# Mutating a nanobody against a DUF3471 domain-containing protein

Target, the DUF3471 domain-containing protein from Pontibacter aydingkolensis: MRTNATQLARYAGEYQVAPKMSFIVKVNGSQLFVEAPGQDKFEVFPEAEDKLFVKVAPAQVTFEKDENGQIAKMNLHHGGRAMPAKKIN

Starting nanobody binder, numbered sequentially: QVKLQQSGGGLVQPGGSLRLSCAASESFDGFSIMGWYRQAPGNQRELVATIILKDLKMYADSVKGRFTISRDNAKNTVYLQMNNLEPGDTAVYYCNLVLFGDDGGSDEYWGQGTQVTVSS

All structures and changes in binding described here are predicted, not measured.

## Trial 1

According to the prediction, F31Y, D55N and G104L make the binder better at holding the target. The pose shifts. In CDR1, Y31 keeps the target's R81, A82 and M83 but leaves H78. In CDR3, L104 lies against target N75 and forms a backbone hydrogen bond to K73, plausibly extending the interface, while N55 in CDR2 makes no lasting contact. This variant becomes the working design.

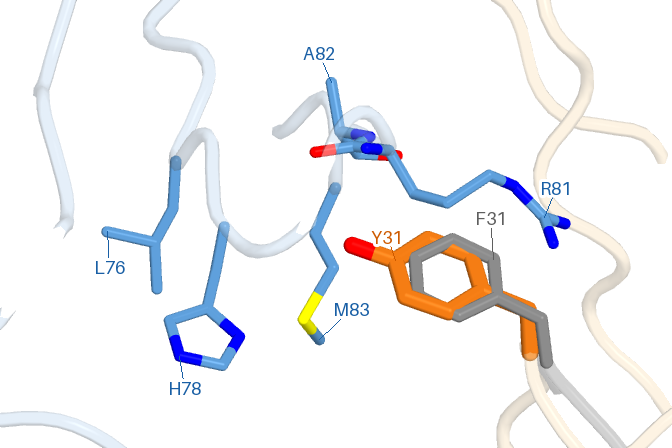
F31Y near target H78 and R81–M83, old binder superposed on the new pose, with the old side chain gray, the new orange and target residues blue. Here and below, any dashes link polar atoms that lie close in one sampled model; only those that persist from model to model count as bonds in the text.

## Trial 2

For Y31F, I33L and L104G, the predicted consequence is a loss of binding. The pose shifts again, and G104 gives up target K73 and N75. In CDR1, L33 keeps target V17 and reaches F23 but loses A18, M21 and M83, so isoleucine's branching may suit this hydrophobic patch better. The working design stands.

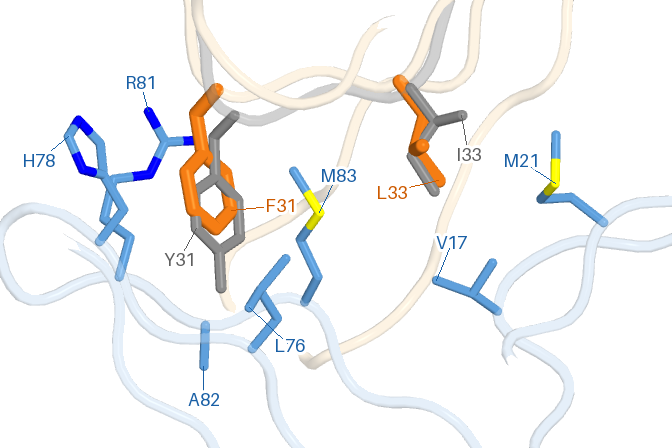
Y31F and I33L near target V17, M21 and M83, old binder superposed on the new pose.

## Trial 3

With I52L, F100V and G105L in place, predicted engagement is far worse, and no reliable pose emerges. In the working design, I52 in CDR2 touches target M21 and P37, while F100 in CDR3 covers V17, M83 and P84. Valine may be too small to replace that ring. The mutations are discarded.

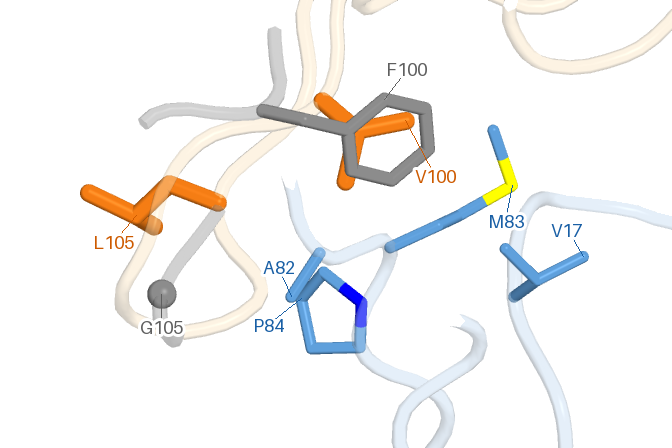
F100V and G105L with target V17 and A82–P84.

## Trial 4

Y31M and S106Q sharply lower predicted affinity and are rejected. No dependable complex is modelled. S106 in CDR3 only grazes target P84, whereas Y31 rests along R81–M83, where flexible methionine may be a poor substitute for a flat ring.

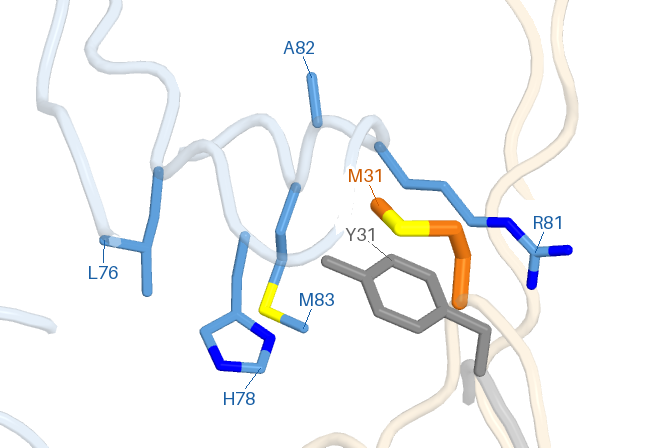
Y31M with target H78 and R81–M83.

## Trial 5

The D29Y, F100D and G105L variant is dropped, with far weaker predicted binding and an uncertain pose. Tyrosine cannot keep the salt bridge from D29 in CDR1 to target R81, and D100 would put a charge against hydrophobic V17, M83 and P84. Either could be costly.

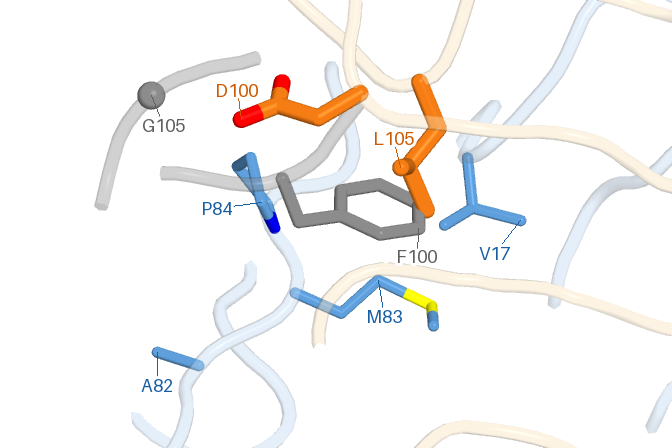
F100D and G105L with target V17 and A82–P84.

## Trial 6

Consider G30S and M58I, which are predicted to help binding. Position 30 in CDR1 has no stable contact before or after, and I58 in CDR2 meets the target's P37 and G38 just as methionine did. The contacts do not explain the gain, although both new residues are less flexible. Both join the working design.

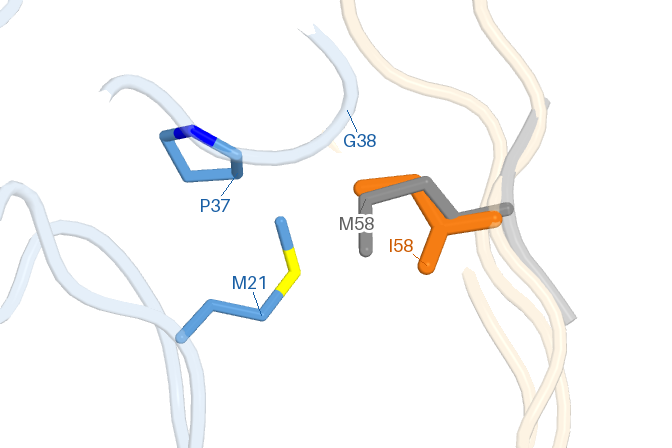
M58I with target M21, P37 and G38.

## Trial 7

The prediction is that Y31F, I58M and L104G weaken the binder's hold. Phenylalanine lacks Y31's hydrogen bond to the backbone of target A82, M58 loses G38, and G104 loses N75. The backbone bond to target K73 survives, so it does not require leucine. These reversions are not kept.

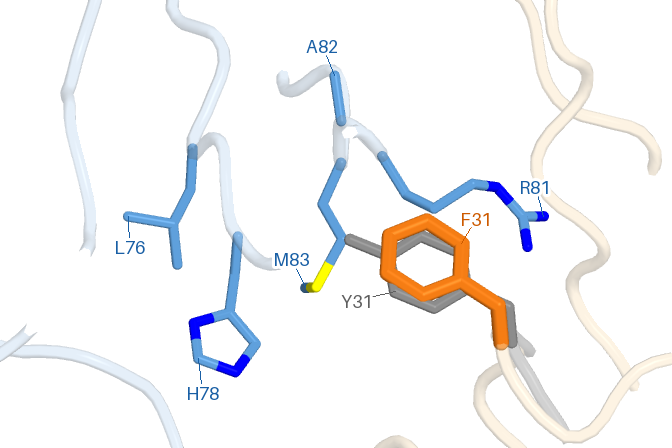
Y31F with target H78 and R81–M83.

## Trial 8

Y31P and L53I bring a large predicted loss in complex formation, leaving no credible pose. Proline removes the aromatic ring beside target R81–M83 and may distort CDR1, while isoleucine reshapes the contact of L53 in CDR2 with M83. Neither is retained.

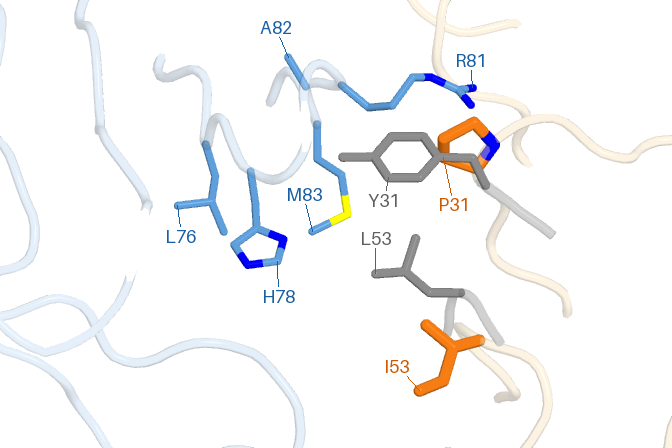
Y31P and L53I near target H78 and R81–M83, superposed on the earlier pose.

## Trial 9

With I33F and F100S, the target is predicted to be engaged far less well, and the binder cannot be placed reliably. F33 may crowd target V17, A18 and M21, while small, polar S100 would leave V17, M83 and P84 poorly covered. The working design stays.

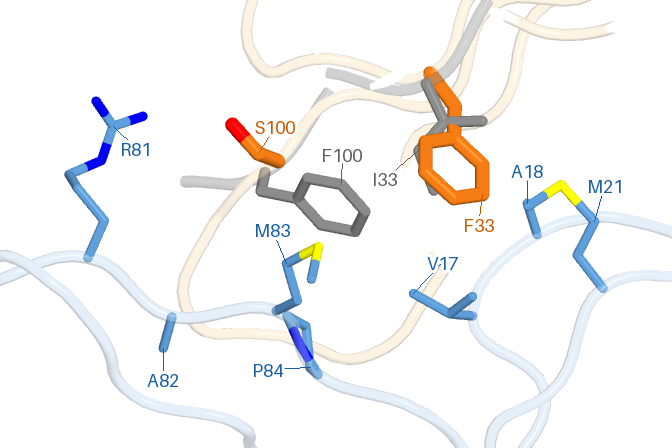
I33F and F100S near target V17, A18, M21 and M83, superposed on the earlier pose.

## Trial 10

G101S and G105D lower predicted affinity and are set aside. In CDR3, S101 loses glycine's faint contact with target A82, and D105 only brushes K73 and P84, forming no salt bridge. Binder Y31 also loses its packing against target A82 and M83, suggesting that the loop changes disturb a neighbor.

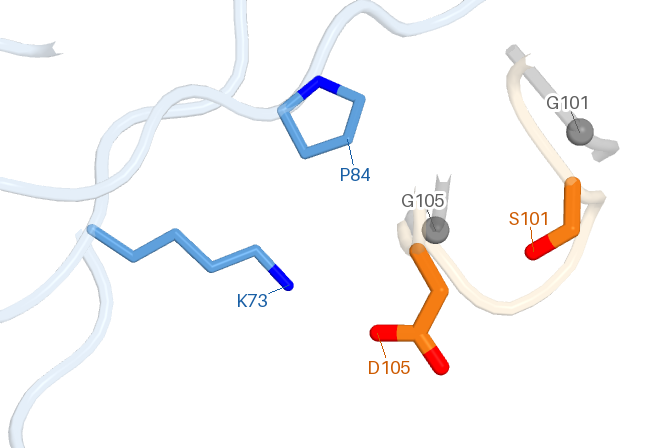
G105D and G101S with target K73 and P84.

## Trial 11

The L56Y and E108Q variant is predicted to bind far worse and is dropped. In CDR2, Y56 trades leucine's packing against target G38 and Q39 for a hydrogen bond to D40, perhaps a poor exchange. In CDR3, Q108 still touches target P19, but D102 loses a salt bridge to R81.

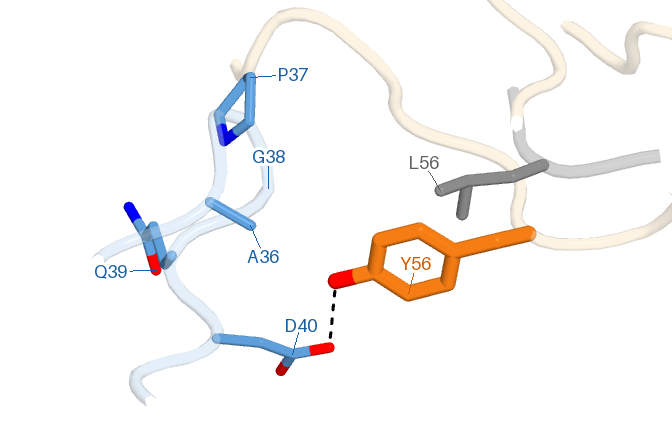
L56Y with target A36–D40.

## Trial 12

Take L56P and D102E, which greatly hurt predicted binding. P56 keeps target Q39 but loses G38, and the longer E102 scarcely meets R81, breaking the salt bridge. Framework L47 also leaves target M21. Both substitutions tried at position 56 lose G38, hinting that leucine fits this loop best, and it stays.

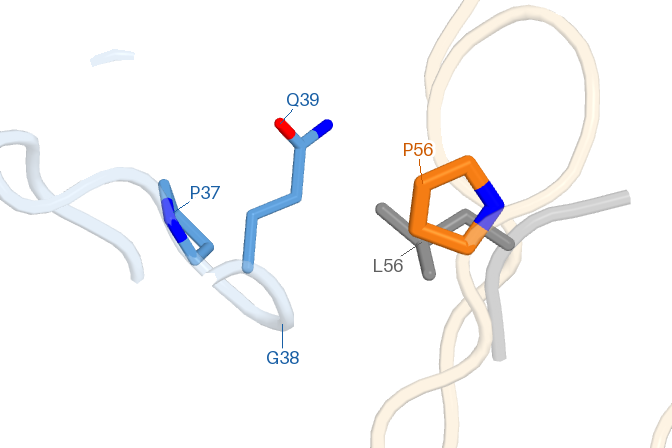
L56P with target P37–Q39.

## Trial 13

According to the prediction, Y31P and L53S make the binder far worse at holding the target. No trustworthy pose remains. Serine removes a hydrophobic partner for target M83. The proline shared with trial 8 is a suspect, though position 53 changes both times. The pair is rejected.

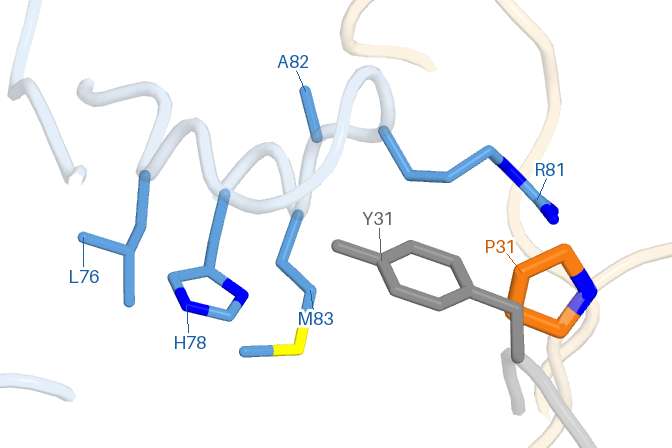
Y31P near target H78 and R81–M83, superposed on the earlier pose.

## Trial 14

Y31F and L104F make little predicted difference to complex formation. F104 keeps target K73 and N75 and adds H77 and A82, while F31 loses the hydrogen bond to A82 and binder D102 loses its salt bridge. Gains may offset losses, or all may be minor. The working design is unchanged.

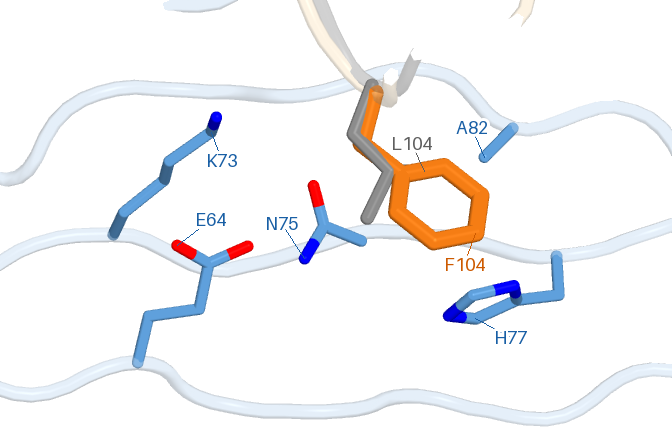
L104F with target K73, N75, H77 and A82.

## Trial 15

With S32N and G105R in place, the target is predicted to be engaged better. The contacts offer no explanation: N32 in CDR1 has no persistent partner, and R105, like glycine, only skims target P84. Binder D102 even loses its salt bridge to target R81, suggesting that it is dispensable. Both mutations enter the working design.

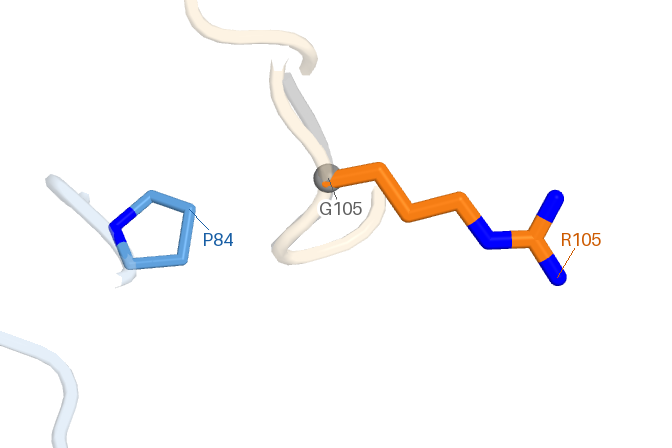
G105R with target P84.

## Trial 16

T50A and D102P reduce predicted affinity and are not adopted. In CDR2, the shorter A50 hardly reaches target M21, and neighboring I52 moves off M21 toward P37 and M83. Position 102 has no steady contact either way, but binder Y31 loses packing against target A82 and M83.

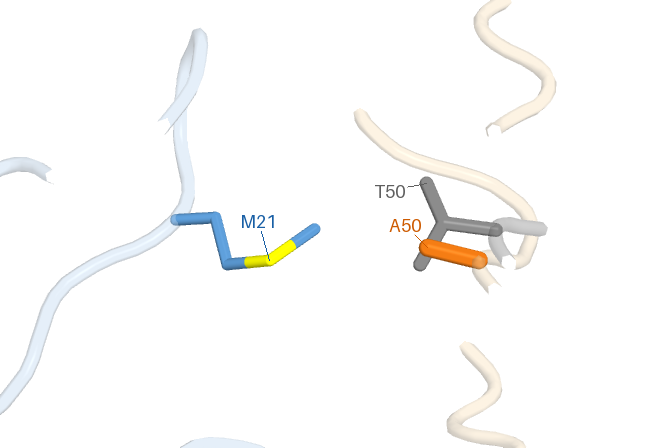
T50A with target M21.

## Trial 17

The T50A and D107T variant is dropped, as predicted binding is far worse. Again A50 and I52 retreat from target M21, suggesting that threonine helps enclose it. Position 107 in CDR3 makes no lasting contact, so the contacts do not explain the larger loss.

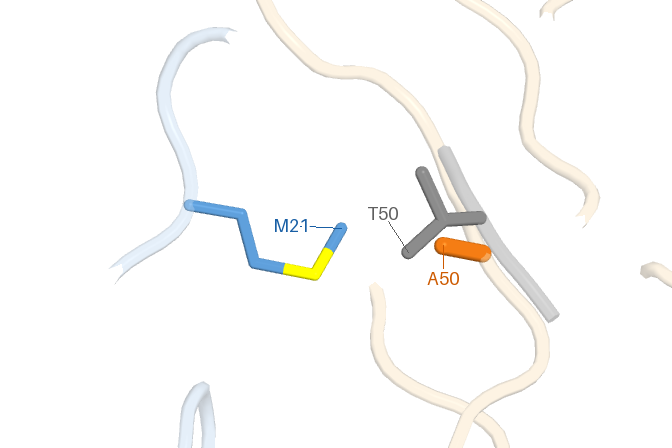
T50A with target M21.

## Trial 18

Consider N96P and F100L, which severely hurt predicted binding and yield no reliable pose. N96, at the base of CDR3, touches target P19, and proline may disrupt the binder's strand there. Leucine, though hydrophobic, may not cover target V17, M83 and P84 as phenylalanine does. Both are discarded.

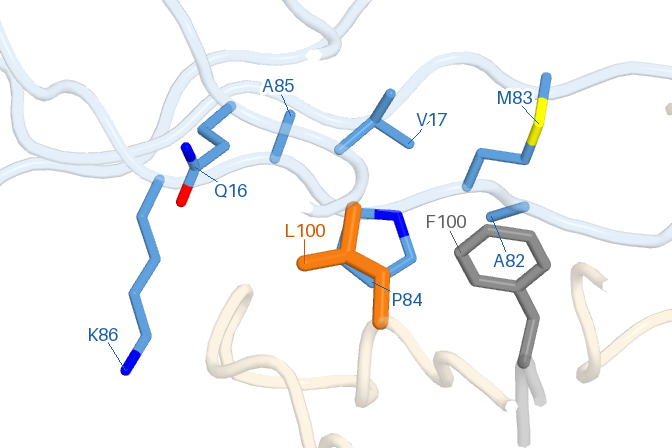
F100L near target V17, M83 and P84, superposed on the earlier pose.

## Trial 19

By the prediction, D102P and D107T greatly weaken the binder's hold, and the pose becomes uncertain. Neither aspartate has a stable target contact, so altered CDR3 shape or charge is a possible cause. The working design is retained.

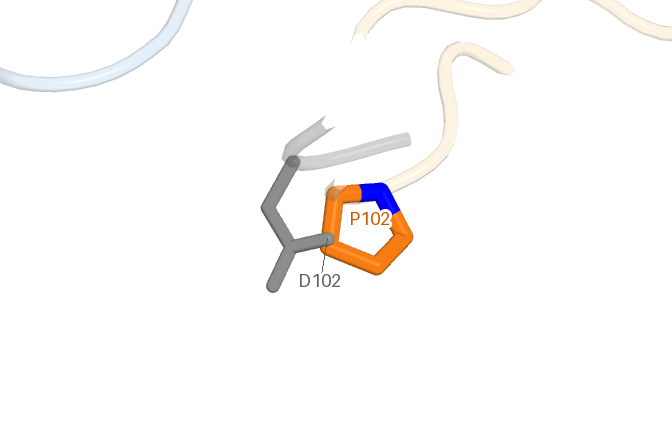
D102P, with no target residue close enough to be drawn.

## What the target wants

The best design is that of trial 15, carrying G30S, F31Y, S32N, D55N, M58I, G104L and G105R. It is predicted to bind far better than the start, with a confidently modelled interface.

Final sequence: QVKLQQSGGGLVQPGGSLRLSCAASESFDSYNIMGWYRQAPGNQRELVATIILKNLKIYADSVKGRFTISRDNAKNTVYLQMNNLEPGDTAVYYCNLVLFGDDLRSDEYWGQGTQVTVSS

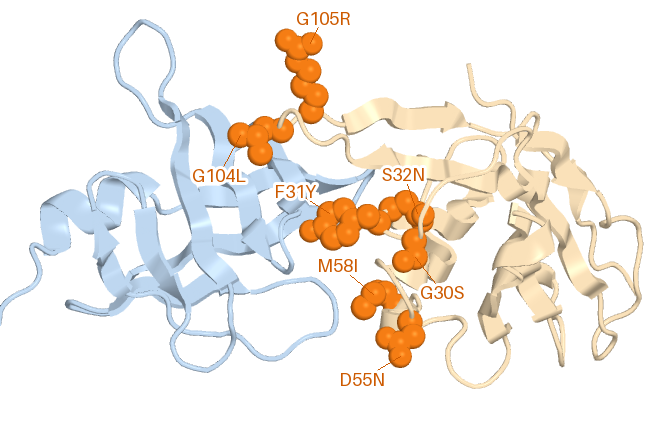
The final complex, target pale blue and binder pale orange, with side chains that differ from the start as orange spheres.

The predictions favor hydrophobic cover for the target's V17, A18, M21, M83 and P84, supplied by the binder's F100, I33, V98, L47, T50 and I52. They favor an aromatic ring at binder position 31 along target R81–M83, acidic D29 beside R81, and leucine or phenylalanine at position 104 against N75. The binder's L56 and I58 suit the target's P37–Q39 loop, while Y37, N96, E108 and W110 surround target P19. Binder S30, N32, N55 and R105 accompany gains without a clear contact role.

The predictions argue against replacing binder F100, removing the ring at 31, shortening T50, exchanging L56 or D107, and introducing proline at the positions tried. Because every trial combines mutations, these preferences remain inferences about individual residues.